Side-chain replacements in a nanobody designed against ClpS

A binder at this site must reconcile two kinds of chemistry: aromatic and aliphatic side chains, largely on helices, and neighboring polar, acidic loop residues whose hydrogen bonds to water need replacing on burial. The target is the ATP-dependent Clp protease adaptor ClpS from a Bacteroidota bacterium, and the binder is a 122-residue nanobody. Nothing here is measured in a laboratory; both the structures and the outcomes are computed.

Target sequence: MNADYINNPKMDEASSKRGGLNKFLILHNDDFHTFDYVVDALVEVCNHDSAQAEQCAYIAHYKGKCDIKKGRFDKLNVMKQELLEKELIVTIE

Starting nanobody: QVQLQESGGGLVQAGGSLRLSCAVSGSISSIYLIGWYRQAPGKQREFVASITSRGYTFYRDSVKGRFTISRDNAKNTVYLQMNSLKPEDTAVYYCNAHRGFGRNLDSPNAYWGQGTQVTVSS

A model of the two together, with the target as the first chain:
């Protein structure tokens, strides 16, 4: 299963050319939360539709982690802090 | 509460086929994963296959191409079609339904059926 559901090859190429400022917000699996809790958090914080959020959660479940958003650090850091307040395990890489 | 009822196990010769069924009832609206695990005597329980509510499937490598998991939402039933069976597939097969984001099978977010025996003779 490919973990990069929100990326477009043309979009990725263009982002790389603009100075490599793109980072990835990464959701890590945990044994504490339900799928419902995780899916709701991704919809609320990352503006995913439910299908996209479910797919990200399934990938993190099976692979241990999933790229849930790509973008500039400052934008991703706002999302990261909101997800950390919901006790999810997230990093920017 | 979620209840799982397996059926379809039995004795089959190597190279043969079986179809397992798992009927799911109860509070099923938040169950994201339904799947199959198996356990041979003296061994740890191992993952076989799973299917998401949207129909995505996942398989243990040793069964890919031989086993197919599917679901019938109208009947709330998940199937495991097992083809080209080998003696090493002999085990008790358990249906599992899963709310938990983690992979801890002892979680209160995981539900198990009673198991159905599959025996593959050489």

Numbering is sequential along each chain, not by an antibody scheme, and CDR1, CDR2 and CDR3 are the nanobody's variable loops. Each round applies replacements chosen by a script to the reference, meaning the best design so far, and is compared with it.

Round 1. In CDR2, the replacement is threonine 52 to asparagine. The starting design has no reliable placement on the target, so the threonine's contacts are unknown. Predicted binding is improved, and the variant becomes the reference. Asn52 lies against target Tyr58, where its flat amide may suit the ring better than a branched threonine does.

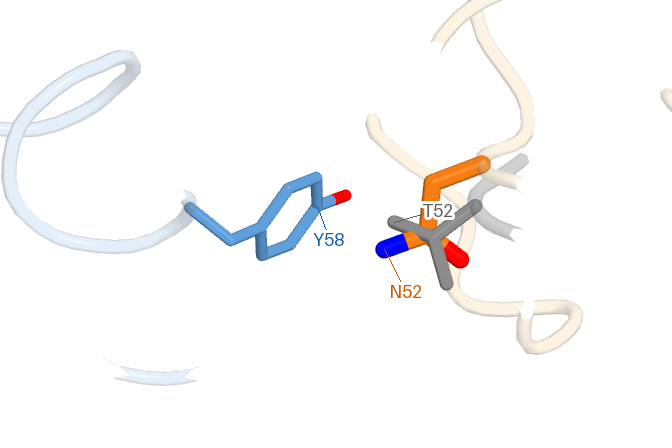
Threonine 52 to asparagine beside target Tyr58, with the old side chain gray, the new one orange and target residues blue, as in all close-ups. The close-ups each come from a single predicted structure, whose polar contacts are dashed; a bond that most other predictions lack is treated as absent in the text.

Round 2. Phenylalanine 58 to leucine in CDR2 is combined with arginine 103 to threonine in CDR3. Binder Phe58 rests on target Tyr62. Arg103 lies against target His61 and Tyr62, hydrogen-bonds to their backbone, and bonds to target Asp31 through its own backbone. The pair is strongly disfavored by the calculation. No dependable complex emerges, and this round alone cannot apportion the loss.

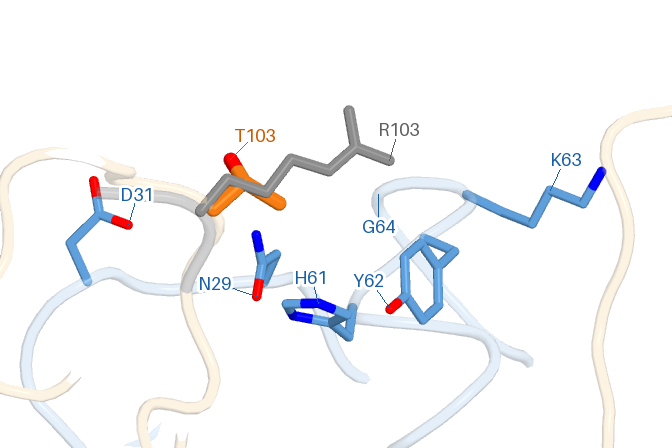
Arginine 103 to threonine, with target Asp31, His61 and Tyr62.

Round 3. The replacements are serine 30 to asparagine in CDR1 and arginine 99 to serine in CDR3. Ser30 hydrogen-bonds to target Asp36, while Arg99 pairs backbone to backbone with target Phe35. Predicted affinity is lower, so the reference stands. Ser99 keeps the backbone bond and binder Phe101 gains one to target Asn29, but Asn30 has no lasting contact and binder Leu33 leaves target Tyr62. Losing the Asp36 bond is a plausible cause, though neither replacement is isolated.

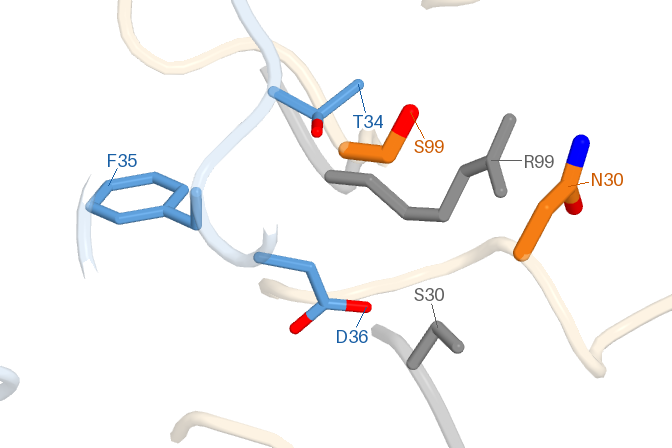
Arginine 99 to serine and serine 30 to asparagine, with target Thr34, Phe35 and Asp36.

Round 4. Arginine 54 to lysine in CDR2 accompanies glycine 102 to alanine in CDR3. Arg54 touches target Ala51 and forms a salt bridge with Glu54; Gly102 shares a backbone hydrogen bond with target Asp30. The combination is predicted to be severely damaging. The nanobody can no longer be placed reliably. Lysine's shorter reach, a methyl group crowding the loop, or both could be responsible.

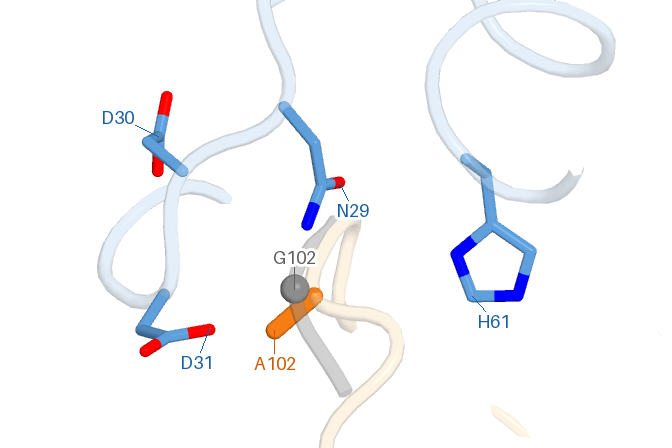
Glycine 102 to alanine, with target Asn29, Asp30, Asp31 and His61.

Round 5. Phenylalanine 58 to leucine is now made alone, at the CDR2 position that meets target Tyr62. Predicted binding is greatly reduced. Again the complex has no well-defined arrangement, so this replacement suffices for a loss like that of round 2. Leucine is hydrophobic too, which suggests that the ring's size or flat face matters.

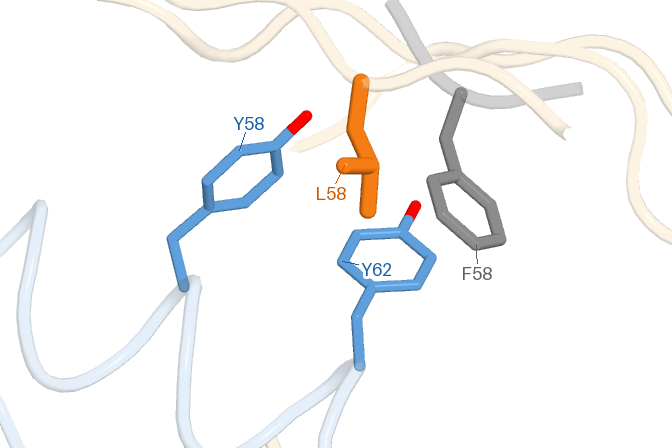
Phenylalanine 58 to leucine, with target Tyr58 and Tyr62.

Round 6. CDR2 receives serine 50 to aspartate and serine 53 to valine. Ser50 hydrogen-bonds to target Tyr62, and Ser53 grazes target Glu54. The calculation favors the pair, and both enter the reference. Asp50 keeps the bond and also presses against Tyr62, which binder Leu33 no longer does, while Val53 only brushes target Glu54 and Tyr58. A carboxylate is a good acceptor for a tyrosine hydroxyl, which may explain the gain, although valine could contribute.

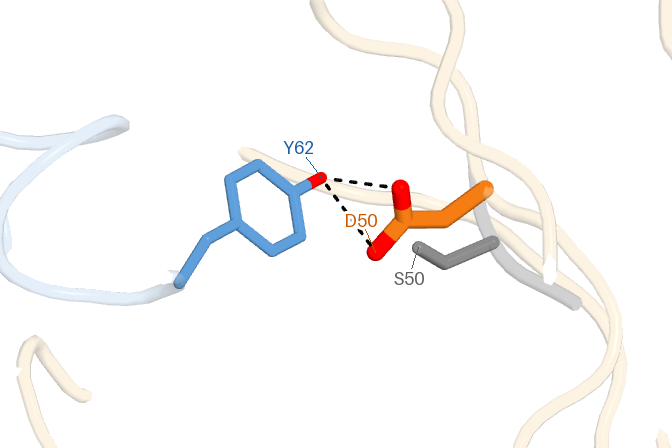
Serine 50 to aspartate, with target Tyr62.

Round 7. The sole replacement is glycine 102 to aspartate, where the CDR3 backbone bonds to that of target Asp30. Predicted affinity is much lower. Asp102 contacts target Asp31, but the Asp30 bond disappears, as do binder Arg103's backbone bond and Asn104's packing with Asp31. Binder Tyr32 also leaves target Val39, although Phe101 gains contact with target His61. An added side chain, especially an acidic one, probably disturbs the close fit against this acidic loop.

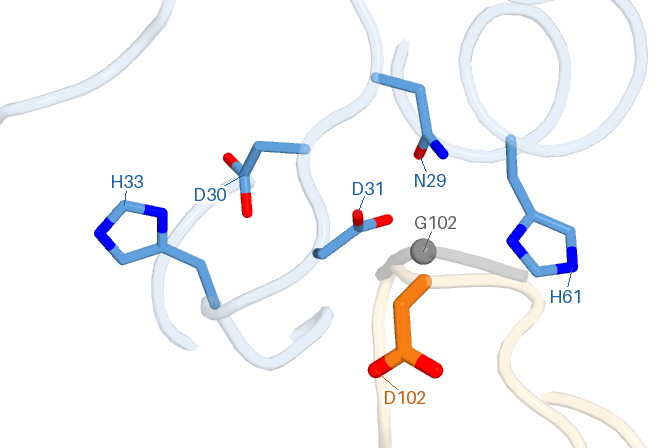
Glycine 102 to aspartate, with target Asn29, Asp30 and Asp31.

Round 8. Tyrosine 56 to phenylalanine in CDR2 comes with asparagine 104 to lysine in CDR3. Tyr56 has no persistent target contact; Asn104 lies against target Asp31 and bonds to it through the backbone. The change is predicted to be advantageous, and both replacements are carried forward. Phe56 remains unengaged, and Lys104 stays against Asp31 without the backbone bond in this model. Positive charge near the acidic loop may help, but its share is not isolated.

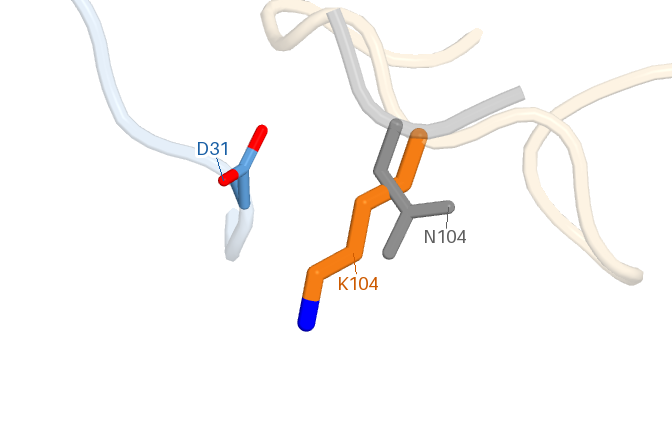
Asparagine 104 to lysine, with target Asp31.

Round 9. In CDR3, the replacement is phenylalanine 101 to tryptophan. Phe101 occupies a pocket formed by target Leu27, Asn29, Asp30, Thr34, Phe35, Val38, Ala57 and Ala60, with its backbone bonded to target His33 and His61. Predicted binding is reduced, and phenylalanine stays. Trp101 retains these contacts, adding packing with target His33 and a hydrogen bond to the Ala57 backbone, while binder Tyr32 loses target Val39. Despite its extra contacts, the larger ring may strain the fit.

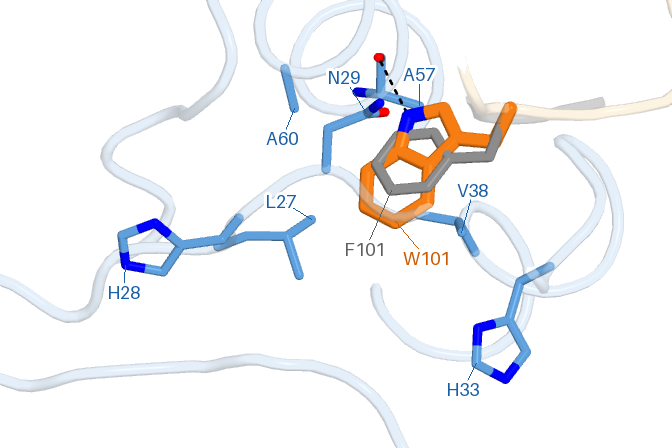
Phenylalanine 101 to tryptophan, with target Leu27, His33, Val38 and Ala57.

Round 10. Valine 53 to phenylalanine in CDR2 is paired with glycine 100 to tyrosine in CDR3. Val53 lightly touches target Glu54 and Tyr58, and Gly100 skims target His33, Thr34, Phe35 and His61. The calculation heavily disfavors this variant. Phe53 meets Glu54, Tyr100 meets Thr34, and binder Phe101 and Arg103 settle against His61. However, binder Ser30 loses its bond to target Asp36, and Tyr32 loses target Val39 and its backbone bond to Tyr58. Added bulk at either position may lever CDR1 away.

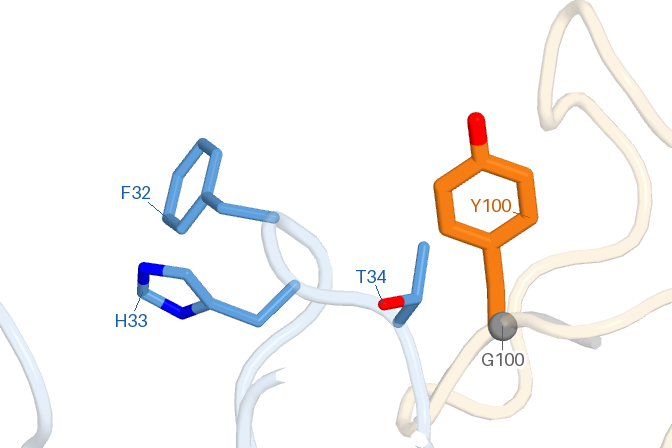
Glycine 100 to tyrosine, with target Phe32, His33 and Thr34.

Round 11. This round combines serine 30 to asparagine with glycine 102 to valine, at binder positions that hydrogen-bond to target Asp36 and Asp30, respectively. Predicted affinity is far lower. The model yields no trustworthy complex to inspect. Both positions have featured in earlier losses, and crowding by valine would fit the alanine and aspartate results.

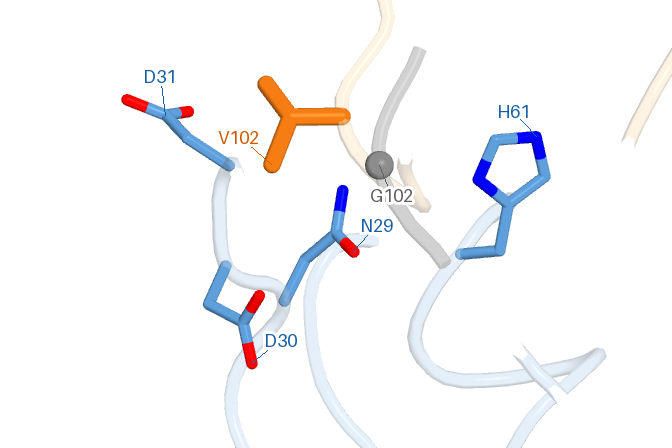
Glycine 102 to valine, with target Asn29, Asp30, Asp31 and His61.

Round 12. The replacements are tyrosine 59 to aspartate in CDR2 and histidine 98 to arginine in CDR3. Tyr59 makes no consistent contact, and His98 only grazes target Phe35 and His61. Predicted affinity is higher, making this the new reference. Asp59 is likewise unengaged, Arg98 brushes His61, and binder Arg103 gains packing against that histidine. These small differences do not clearly explain the gain.

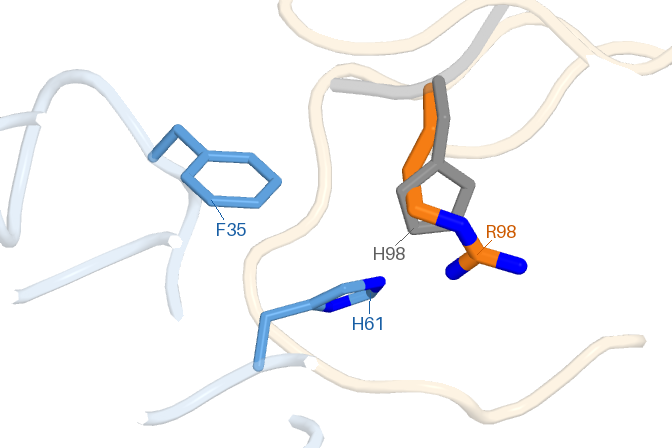
Histidine 98 to arginine, with target Phe35 and His61.

Round 13. Asparagine 52 to threonine and lysine 104 to asparagine restore the binder's starting residues at these positions. Asn52 rests on target Tyr58, while Lys104 contacts target Asp31 and, in the current reference, bonds to it through the backbone. The reversal is predicted to be damaging and is not kept. Thr52 and Asn104 make the same contacts, leaving the cause unresolved, although the direction agrees with rounds 1 and 8.

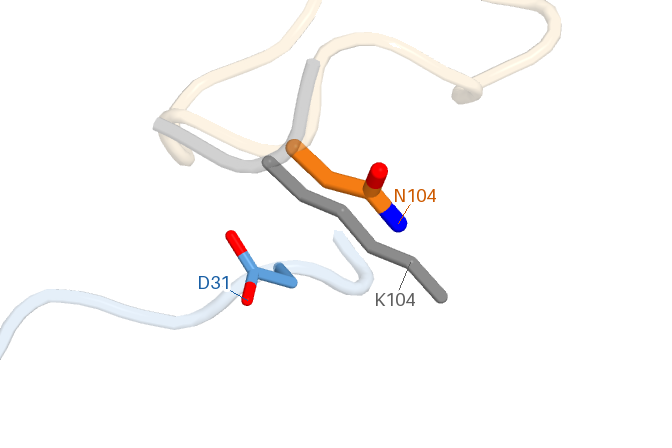
Lysine 104 to asparagine, with target Asp31.

Round 14. Leucine 33 to threonine in CDR1 joins phenylalanine 101 to tyrosine in CDR3. Leu33 sits against target Phe35, Tyr58 and His61, and Phe101 fills the pocket. Predicted binding is sharply reduced. Tyr101 keeps the pocket contacts and adds a hydrogen bond to the backbone of target His28, whereas Thr33 merely skims target Tyr58 and Tyr62. The cost could come from lost hydrophobic packing, from burying a hydroxyl, or from both.

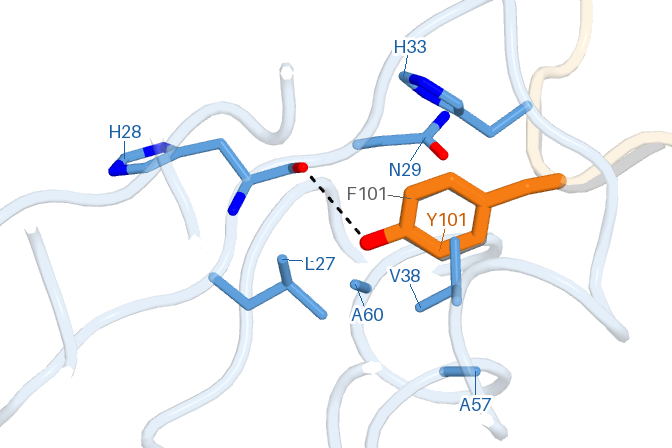
Phenylalanine 101 to tyrosine, with target Leu27, His28, Val38 and Ala60.

Round 15. Arginine 103 to proline alters a CDR3 residue that lies along target His61, bonds to its backbone, and uses its own backbone to bond to target Asp31. The replacement is strongly disfavored by the calculation. Pro103 only rests against Asp31, and renewed contact between binder Arg54 and target Ala51 does not compensate. Proline has neither a backbone NH nor a long cationic side chain, which likely explains the missing bonds.

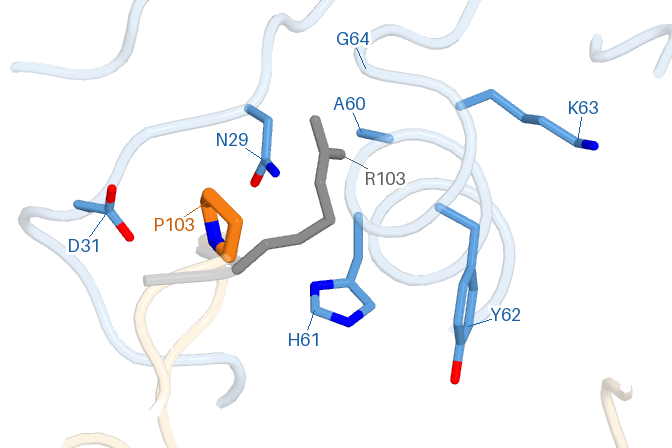
Arginine 103 to proline, with target Asp31, His61 and Tyr62.

Round 16. Further along CDR3, asparagine 109 to glycine removes a side chain at a position in slight contact with target Thr34. Predicted binding is essentially unchanged, and the reference keeps asparagine. Gly109 has no stable contact, while binder Ser107 now reaches target Asp31. The replacement is probably tolerated because the position is peripheral.

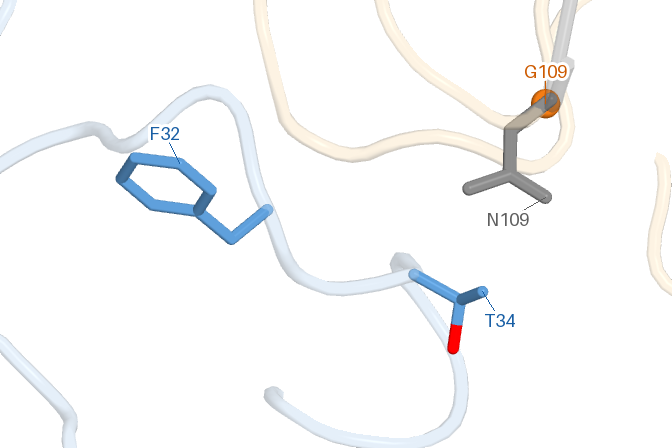
Asparagine 109 to glycine, with target Phe32 and Thr34.

Round 17. The binder receives aspartate 50 to asparagine and glycine 102 to tyrosine. Asp50 touches and hydrogen-bonds to target Tyr62, and Gly102 pairs with the backbone of target Asp30. Together the replacements are predicted to be highly damaging. No credible binding geometry remains. A bulky ring at position 102 is the likelier cause, given the other variants there, but the lost charge may also matter.

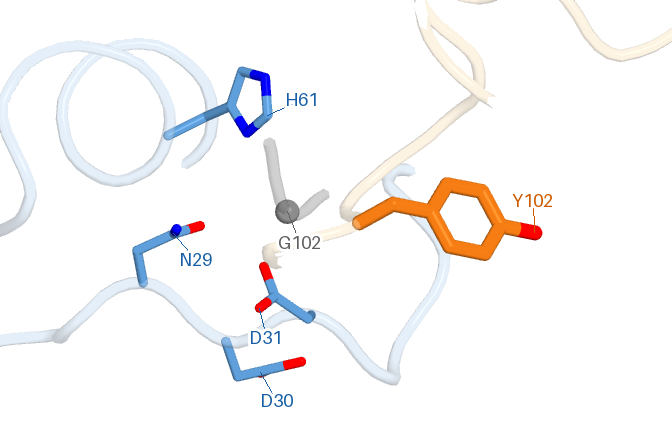
Glycine 102 to tyrosine, with target Asn29, Asp30, Asp31 and His61.

Round 18. CDR1 receives tyrosine 32 to asparagine and leucine 33 to valine. Tyr32 spreads over target Phe35, Asp36, Val39 and Tyr58, hydrogen-bonding to Asp36 and, by its backbone, to Tyr58. Leu33 contacts target Phe35, Tyr58 and His61. Predicted affinity is much lower. Asn32 retains only Phe35, and Val33 loses His61. Binder Asp50 switches from target Tyr62 to bonds with Tyr58, binder Phe47 meets Tyr62, and Lys104 loses its backbone bond to target Asp31. The smaller side chains apparently cover the helical surface poorly and let the interface shift.

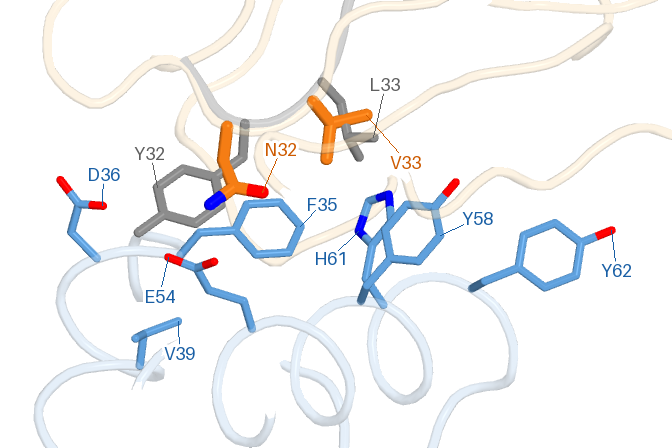
Tyrosine 32 to asparagine and leucine 33 to valine, with target Phe35, Asp36, Val39, Tyr58 and His61.

The best design overall is the reference from round 12, which differs from the start by Asp50, Asn52, Val53, Phe56, Asp59, Arg98 and Lys104. Its predicted binding is greatly improved over the starting design, and its interface is modelled with confidence.

Final nanobody: QVQLQESGGGLVQAGGSLRLSCAVSGSISSIYLIGWYRQAPGKQREFVADINVRGFTFDRDSVKGRFTISRDNAKNTVYLQMNSLKPEDTAVYYCNARRGFGRKLDSPNAYWGQGTQVTVSS

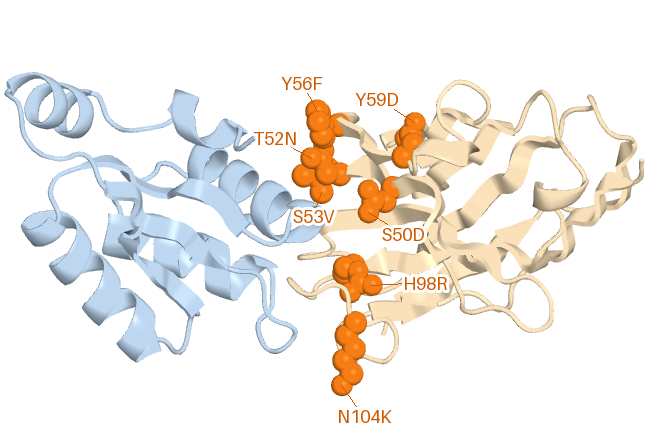
The final complex, with the target pale blue, the binder pale orange and side chains that differ from the start as orange spheres.

Against this target, the predictions favor a CDR3 that places Phe101 in the pocket and lays its backbone along the adjacent loop. Binder residues 99 and 101 to 104 make backbone hydrogen bonds to target Phe35, His33, His61, Asp30 and Asp31. Glycine is preferred at 102, and arginine at 103 against target His61. Lys104 may add useful charge beside target Asp31.

On the helices, the predictions favor broad aromatic and hydrophobic coverage edged by short polar groups. Binder Tyr32 and Leu33 cover target Phe35 and Tyr58, and binder Phe58 presents a ring to target Tyr62. Around them, binder Ser30 bonds to target Asp36, Asp50 bonds to target Tyr62, and Asn52 lies against target Tyr58. Several of these preferences rest on paired replacements and are correspondingly less certain.

The calculations argue against a side chain at binder position 102, proline at 103, tryptophan at 101 and leucine at 58. With less certainty, they also disfavor tyrosine at 101, more bulk at 53 and 100, and smaller residues at 32 and 33. They favor preserving the close backbone fit and the aromatic packing over adding new contacts at their expense.